Side-chain replacements in a minibinder against a bacterial nucleotidyltransferase

The surface this binder covers on its target, a bacterial nucleotidyltransferase, consists of an exposed beta strand, neighbouring loops and a short helical stretch. The 83-residue minibinder lays its first strand alongside the target's strand, joining it through backbone hydrogen bonds. All structures and binding outcomes here are computed predictions, and none comes from an assay.

Target sequence: MTSAFERLLADLSEAGVDYILVGGLAVAFCGHVRATEDVDILVQVDDENLARLLEVLAGFGEGAASGLQADDFTLEEGAIRVVEEFPLDIFTQMSGYRYEDLESMTTTRRVNDHTIRHLNIEGLITLKEESLRDKDQMDVAALRRIQEEEE

Starting binder sequence: GERWFRFKYVGPGRFEPEAIERFYAEAERVGFRRVPERDARPARGREAVPVVSPDGFRITVLSPISNREEIEELLLEFIRENR

Predicted complex (target, then binder):
């Protein structure tokens, strides 16, 4: 049985949306497994990508995101949170980094019958290391330990 | 330095006008100010810019990241109590 977040990620991949999975789920994929309820994605801001993204979002959940438009996705800090059966956070810029700044620090993972692109350990540390949030610093510490053990 | 963040929350639901006014009253009680979007600026402290979305609600918050958690708690409680 496919979970709701796996269905969303599959839809994004099938539509050819340029996205990177970030946040707690990406941290879990890198080996620091902890409870996470959110799906966090960083998306490329360009007209064709946003059109594909908006088409997927219109079918997500009860359609709460169907009123979003391309000009809601400006290159600035912050997020759009779609509050449905699980929270989806959509970023266009994180800690000063855009999609294209981080796409070389990604890897892929097979989940059921689709491929998901997520930040690797280096990318997650890059996003989180200067954060003042305790949870982000805990993630960085865990990820650095994993990185050291793999070397 | 400190950066201001724009958070947009969209979700399903249909709310009676009285429930919406109660949400704003609670936001003011915890220190947020209700402002029109045109007047919201990062240097104004705690501000909430409510906009009704086609599918329910759309609330824009212009604040430091620390204010996000307070608004999220208030918003989630409002949704739970008024669905």
């Amino acid at each position: 049985m496919t979970s709701a977040f796996e269905r969303l990620l599959a839809d994004l991949s099938e539509a050819g949306v340029d996205y990177i999975l970030v946040g707690g789920l990406a941290v879990a994929f890198c080996g620091h497994v902890r409870a996470t309820e959110d799906v966090d994605i960083l998306v490329q801001v360009d007209d064709e990508n946003l059109a594909r993204l908006l088409e997927v979002l219109a079918g997500f959940g009860e359609g709460a995101a169907s009123g979003l438009q391309a000009d809601d996705f400006t290159l600035e800090e912050g997020a759009i949170r779609v509050v449905e059966e699980f929270p989806l956070d959509i970023f266009t810029q994180m800690s000063g980094y855009r999609y294209e700044d981080l796409e070389s620090m990604t890897t892929t993972r097979r989940v059921n019958d689709h491929t998901i692109r997520h930040l690797n350990i280096e990318g997650l540390i890059t996003l989180k290391e200067e954060s003042l949030r305790d949870k982000d610093q805990m993630d960085v510490a865990a990820l650095r330990r994993i990185q050291e053990e793999e070397e | 330095g400190e950066r201001w963040f724009r958070f947009k929350y969209v979700g399903p639901g249909r709310f009676e006008p009285e429930a919406i006014e109660r949400f704003y009253a609670e936001a003011e009680r915890v220190g947020f100010r209700r402002v029109p979007e045109r007047d919201a600026r990062p240097a104004r402290g705690r501000e909430a810019v409510p906009v009704v979305s086609p599918d329910g609600f759309r609330i824009t918050v212009l604040s430091p990241i620390s204010n996000r958690e307070e608004i999220e708690e208030l918003l989630l409680e409002f949704i739970r109590e008024n669905r």

Each mutant is built on and compared with the current lead, the best design so far. Target residues are always labelled as such, and all others belong to the binder.

Mutant 1. With Glu72Trp applied, predicted binding to the target is reduced. Glu72, in the second helix, only grazes target Arg81, yet with tryptophan there the binder cannot be placed with confidence. The bulky ring may fit poorly, or the acid may be missed beside a positive charge. The starting design remains the current lead.

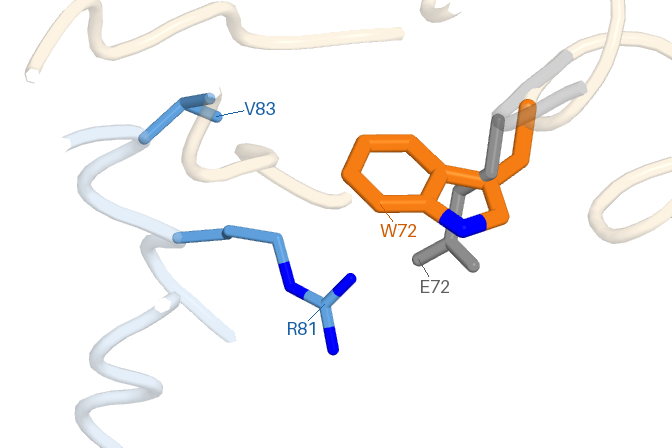
Glu72Trp is laid onto the earlier pose near target Arg81 and Val83, with the old side chain gray, the new one orange and target residues blue. Each close-up shows one of several predicted models, with close polar atoms joined by dashes; some don't hold up in repeat predictions, and the text doesn't count them.

Mutant 2. The Pro12Arg replacement is predicted to leave the binder better able to bind. Pro12, in the first strand, brushes target Ala64, Val83 and Glu84, whereas arginine rests against target Glu62 and Ala64. A long, positive side chain plausibly suits this acid-bearing loop. The mutant becomes the current lead.

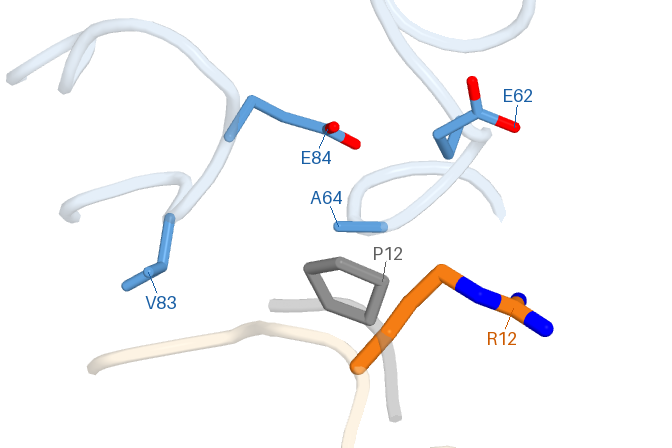
Pro12Arg is shown with target Glu62, Ala64, Val83 and Glu84.

Mutant 3. Relative to the current lead, Arg3Val + Arg6Asn + Glu72Asp + Leu74Ile makes the modelled interaction weaker. Arg3, Arg6 and Glu72 form salt bridges with target Glu77, Glu76 and Arg81 respectively, while Leu74 has no lasting contact. The mutant has no reliable binding arrangement. Removing positive charges that face target acids is a likely cause, though no replacement is tested alone.

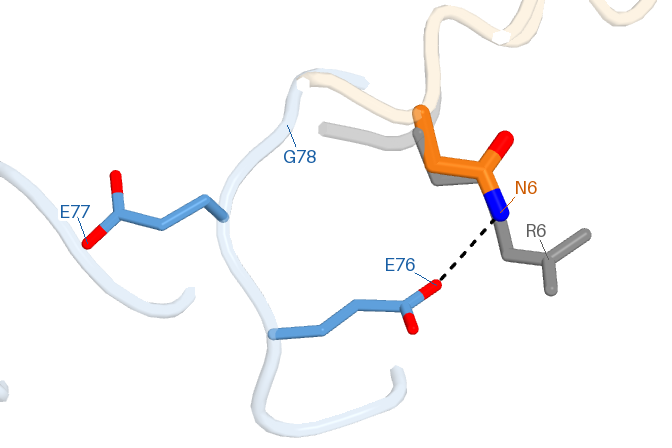
Arg6Asn is shown with target Glu76, Glu77 and Gly78.

Mutant 4. If the binder undergoes Trp4Asn + Phe7Leu + Val10Gly, its complex is predicted to form far less readily. All three lie in the first strand. Trp4 and Phe7 touch the target lightly, but Val10 sits against target Leu68 and shares backbone hydrogen bonds with target Arg81 and Val83. No dependable complex emerges, perhaps because glycine removes that packing and loosens the strand.

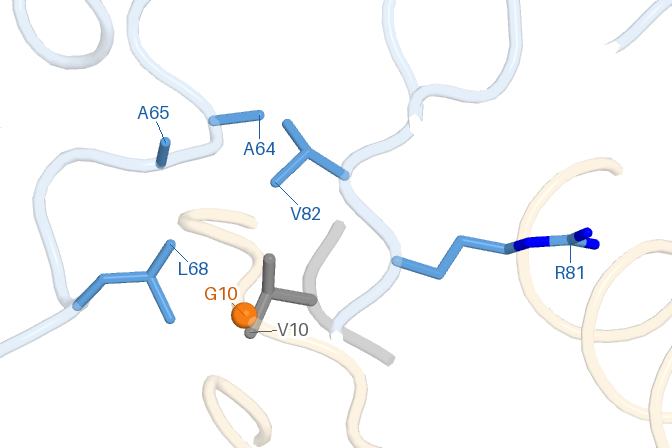
Val10Gly is shown with target Ala64, Ala65, Leu68, Arg81 and Val82.

Mutant 5. Note that Arg6Pro + Arg41Glu + Arg46Asp + Glu69Asp is expected to weaken the complex. Arg6 pairs its backbone with target Glu77 and Ala79 and its charge with target Glu76. Glu69 bridges to target Arg133 and Lys135, while Arg41 and Arg46 lack regular partners. The mutant's placement is uncertain, but proline is a suspect because it has neither a charge nor a backbone amide hydrogen.

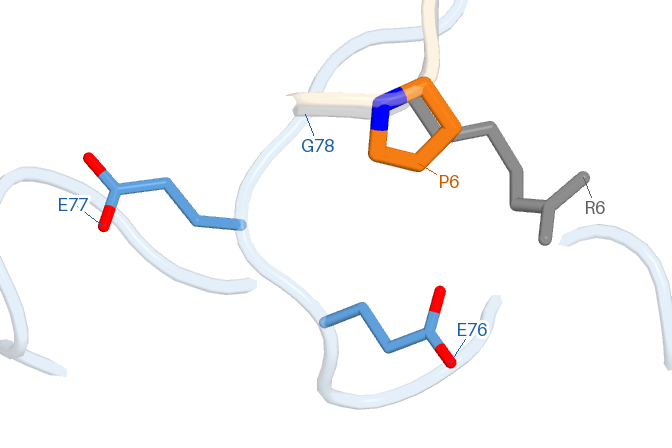
Arg6Pro is shown with target Glu76, Glu77 and Gly78.

Mutant 6. With Glu72Arg applied, computed binding is greatly reduced. In the current lead, Glu72 forms a salt bridge with target Arg81, although it also lies near the like-charged target Asp89. Reversing the charge probably turns that bridge into repulsion, but there is no trustworthy model of the complex to confirm this.

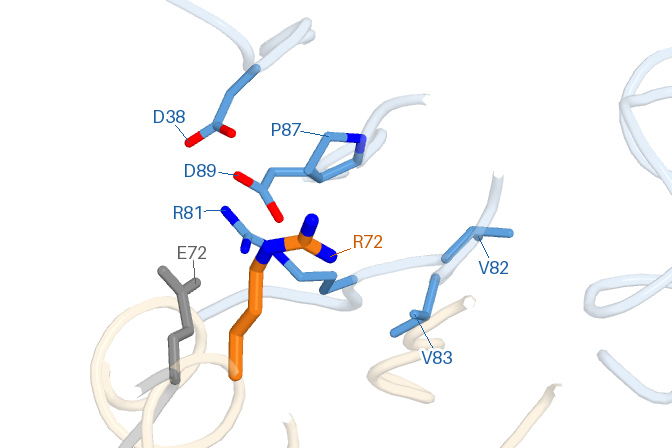
Glu72Arg is laid onto the earlier pose near target Asp38, Arg81, Val83 and Asp89.

Mutant 7. The Val10Asn + Arg44Tyr + Arg68Tyr mutant is predicted to be much less able to bind. Arg44, in a loop, has no persistent contact, and Arg68, in the second helix, only skims target Phe91. The mutant's position is unresolved. Suspicion falls on Asn10, which offers a polar amide where valine meets the nonpolar target Leu68.

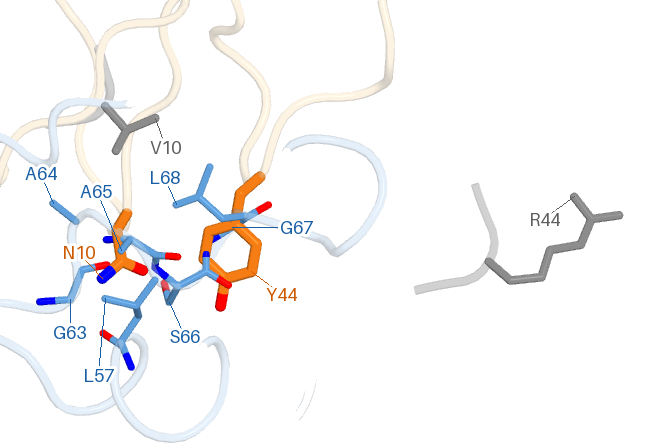
Val10Asn + Arg44Tyr is laid onto the earlier pose near target Leu57 and the target stretch from Gly63 to Leu68.

Mutant 8. Relative to the current lead, Phe5Tyr + Phe7Met + Gly56Gln makes the predicted interaction stronger. Tyr5 keeps the packing against target Glu77 and Gly78, and Met7 keeps a glancing contact with target Ala79. In the third strand, Gln56 adds a hydrogen bond to target Ser66 where glycine offers none. Arg6 and Arg12 also gain packing against target Glu76 and Gly63 respectively, so the benefit may be shared. All three replacements are carried forward.

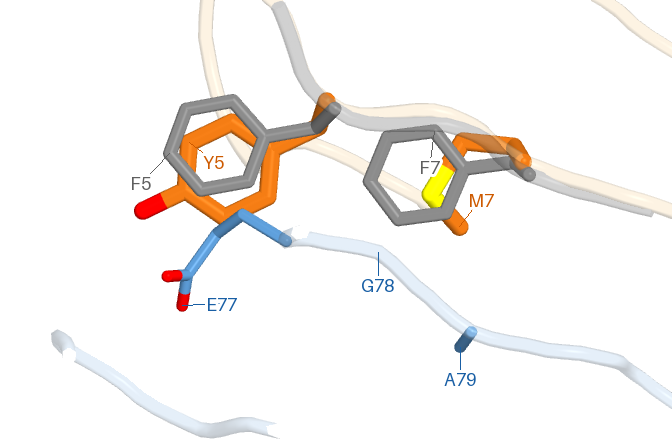
Phe5Tyr + Phe7Met is shown with target Glu77, Gly78 and Ala79.

Mutant 9. If the binder undergoes Val10Ile + Gly11Val + Glu72Asp, the complex is expected to form far less readily. Val10 nestles against target Leu68 and Val82, Gly11 brushes target Ala64 and Val83, and Glu72 bridges to target Arg81. The mutant cannot be positioned reliably. Added bulk may crowd the paired strands, and the shorter acid may reach its partner poorly.

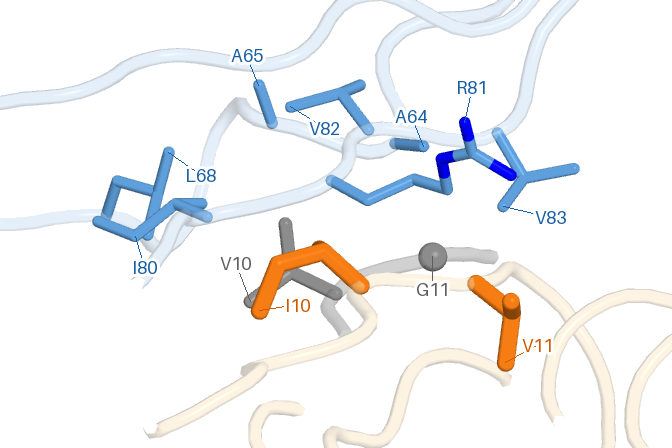
Val10Ile + Gly11Val is shown with target Ala64, Leu68, Val82 and Val83.

Mutant 10. Note that Glu47Leu + Pro50Asp + Phe57Trp + Leu74Ile is expected to strengthen the complex greatly. In the third strand, Trp57 lies against target Val83 as phenylalanine does, perhaps covering it more fully. Position 50, in the second strand, loses a faint contact with target Gln69, and positions 47 and 74 have no stable contact before or after. Elsewhere, Arg3 gains packing against target Glu77 and Arg58 loses a hydrogen bond to target Gly67. These contacts do not explain so large a gain. The mutant becomes the current lead.

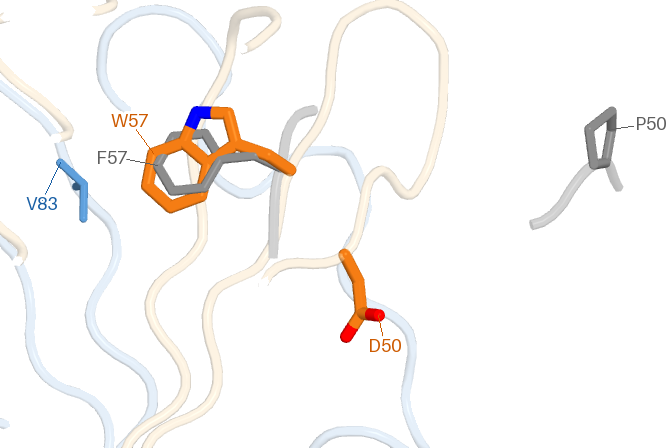
Pro50Asp + Phe57Trp is shown with target Val83.

Mutant 11. With Arg46Glu + Thr60His + Glu69Asp applied, predicted binding is enhanced. Glu69, in the second helix, has no consistent partner at this stage, whereas Asp69 forms a salt bridge with target Arg133. Strand positions 46 and 60 stay out of steady contact. Arg41 also gains a salt bridge with target Glu76 and Gln56 a hydrogen bond to the backbone of target Ala64, while Arg3 loses its packing. The new polar contacts may act together. All three replacements are kept.

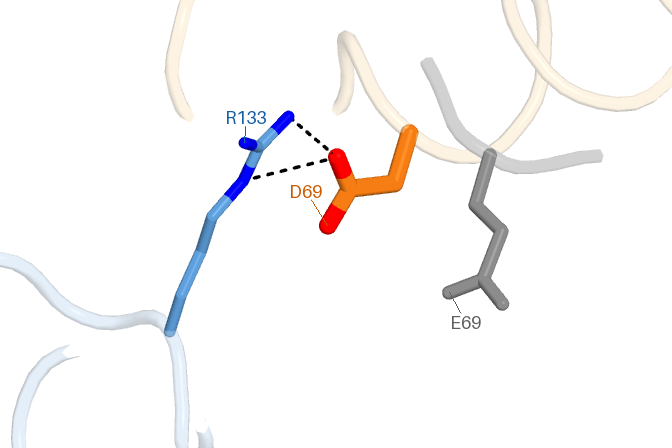
Glu69Asp is shown with target Arg133.

Mutant 12. The Lys8Ile + Arg12Tyr + Leu76Gln mutant is predicted to be about as able to bind as the current lead. Ile8 preserves the strand pairing and the contact with target Ile80, but trades lysine's salt bridge and hydrogen bond to target Asp72 for packing. Tyr12 keeps only the packing against target Glu62, and position 76 still grazes target Arg81. New contacts from Tyr5 to target Ala79 and from Arg58 to target Gly67 may offset the losses. The mutant is not adopted.

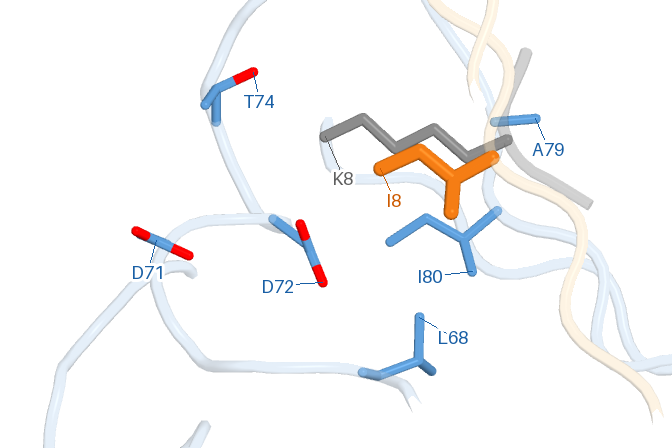
Lys8Ile is shown with target Leu68, Asp71, Asp72 and Ile80.

Mutant 13. Relative to the current lead, Arg3Pro + Tyr5Arg + Leu47Val makes the computed interaction much weaker. Tyr5 lies against target Glu77 and Gly78, whereas arginine hardly reaches the former. Positions 3 and 47 have no firm contact in either design, and Gln56 loses its bond to target Ala64. Loss of the ring is the most direct explanation, though proline could also distort the approach to the first strand.

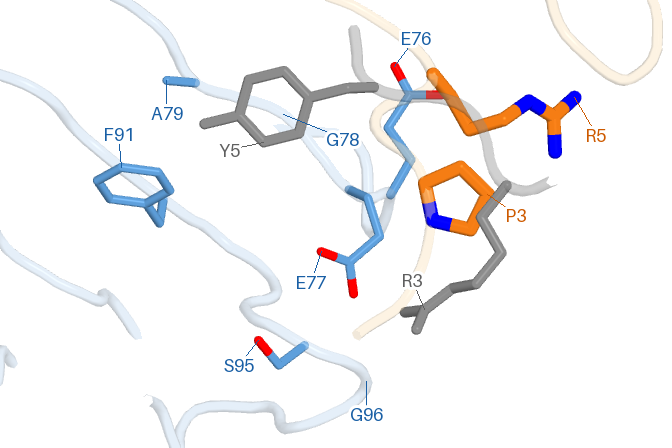
Arg3Pro + Tyr5Arg is shown with target Glu76, Glu77, Gly78 and Phe91.

Mutant 14. If the binder undergoes Tyr5Lys + Tyr9Phe + Arg12Ser, its complex is predicted to form less readily. Lys5 loses the contact with target Gly78, and Phe9 that with target Val83. Ser12 only skims target Glu62, Gly63 and Ala64, where arginine packs and donates a hydrogen bond. Thinner contact along the first strand probably accounts for the decline.

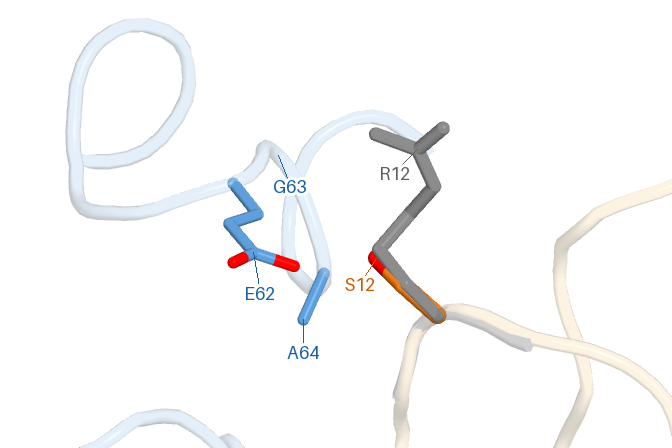
Arg12Ser is shown with target Glu62, Gly63 and Ala64.

Mutant 15. Note that Arg3Tyr + Tyr5Trp + Arg58Tyr is expected to leave the complex about as stable. Trp5 retains the ring contacts and adds target Phe91, while position 3 remains unengaged. In the third strand, Tyr58 exchanges a salt bridge with target Asp72 for a hydrogen bond to the backbone of target Gly67. Lys8 and Gln56 lose some contact, so gains and losses may cancel. The current lead stays.

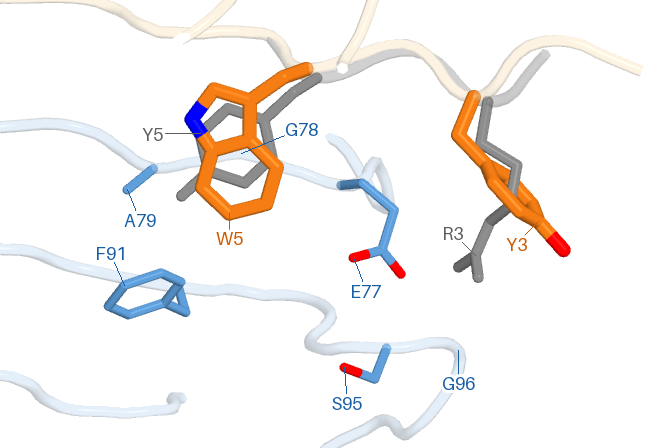
Arg3Tyr + Tyr5Trp is shown with target Glu77, Gly78, Ala79 and Phe91.

Mutant 16. With Arg58Tyr + Leu76Ile + Arg83His applied, modelled binding is roughly maintained. Tyr58 again swaps target Asp72 for target Gly67, suggesting that this salt bridge is replaceable. Ile76 touches target Arg81 as lightly as leucine does, and terminal His83 gives up only a marginal contact with target Val83. These replacements are not kept.

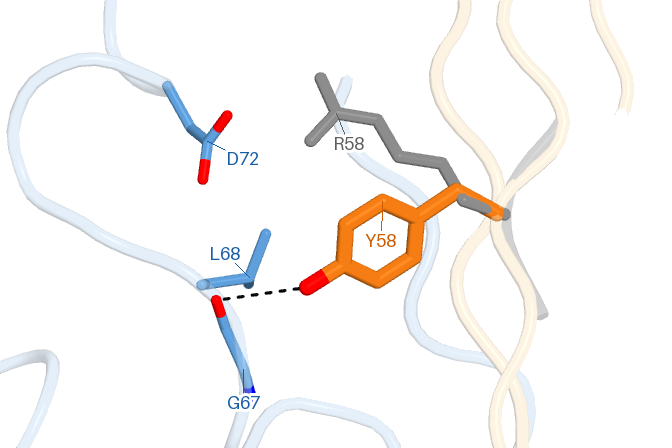
Arg58Tyr is shown with target Gly67, Leu68 and Asp72.

Mutant 17. The Arg6Lys replacement is predicted to leave the binder less able to bind. Lysine retains the backbone pairing and the salt bridge with target Glu76, but loses arginine's packing against that residue. Charge alone therefore seems insufficient, and arginine's broad, flat guanidinium group may supply the better fit.

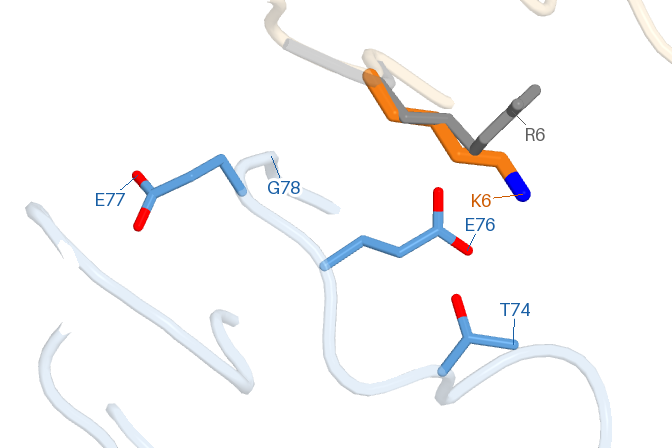
Arg6Lys is shown with target Thr74, Glu76, Glu77 and Gly78.

Mutant 18. Relative to the current lead, Arg6Gln + Arg58Leu + Ile65Met + Arg68Met makes the predicted interaction weaker. Gln6 still leans on target Glu76 but forms no salt bridge, and Leu58 scarcely meets target Asp72. Met65, in a loop, gains a slight contact with target Glu77, and Met68 removes a positive charge near target Arg133. The lost salt bridges apparently outweigh any such relief.

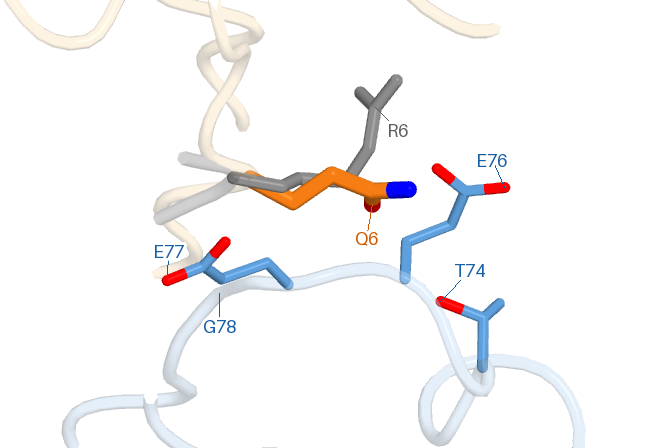
Arg6Gln is shown with target Thr74, Glu76, Glu77 and Gly78.

Mutant 19. If the binder undergoes Asp69Tyr, the complex is expected to form about as readily. Tyrosine replaces the salt bridge to target Arg133 with packing against the same residue. Aromatic rings often sit well against arginine, which may explain the even exchange. The current lead stays.

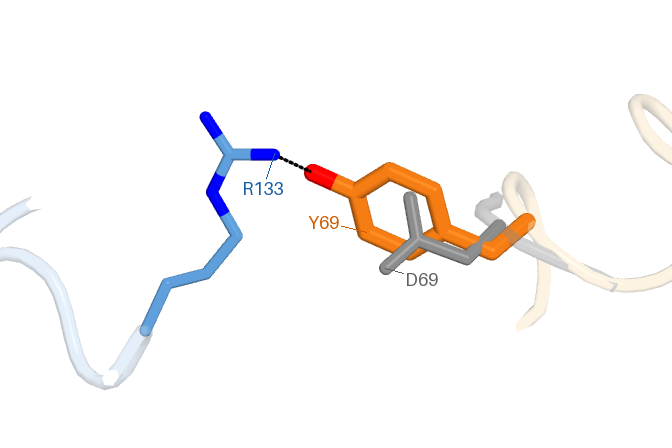
Asp69Tyr is shown with target Arg133.

The best design overall is mutant 11, which also carries the replacements of mutants 2, 8 and 10. It is predicted to bind far better than the starting design, and its interface is modelled with confidence.

Final binder sequence: GERWYRMKYVGRGRFEPEAIERFYAEAERVGFRRVPERDARPARGELAVDVVSPDQWRIHVLSPISNRDEIEEILLEFIRENR

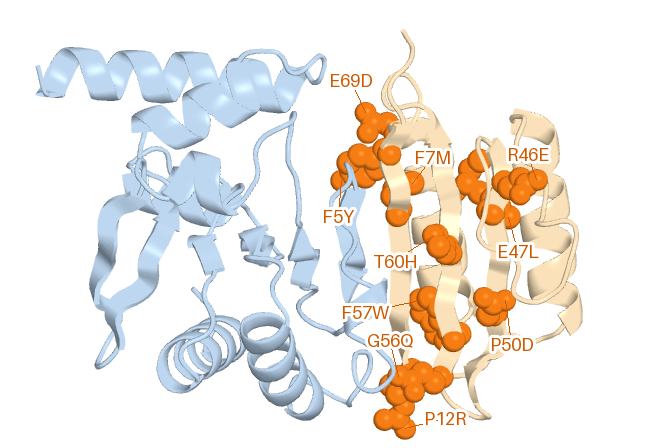
The whole final complex is shown with the target pale blue, the binder pale orange and the side chains that differ from the start as orange spheres.

The predictions favor a binder whose first strand pairs with the target backbone from Glu77 to Val83 through positions 6, 8 and 10. Arginine suits position 6, where it offers target Glu76 both charge and packing, and it improves on proline at position 12. Combined replacements suggest, less directly, an aromatic ring at position 5 and valine at position 10.

Around that strand, the predictions favor Glu72 near target Arg81 and either aspartate or tyrosine at position 69 beside target Arg133. Gln56 at the target loop and Trp57 over target Val83 accompany gains, though neither is tested alone. Positions 8 and 58 appear able to give up their salt bridges when other contacts take their place. The predictions argue against tryptophan or arginine at position 72, any of the tested substitutes for Arg6, a positive side chain at position 5, and added flexibility, polarity or bulk around Val10.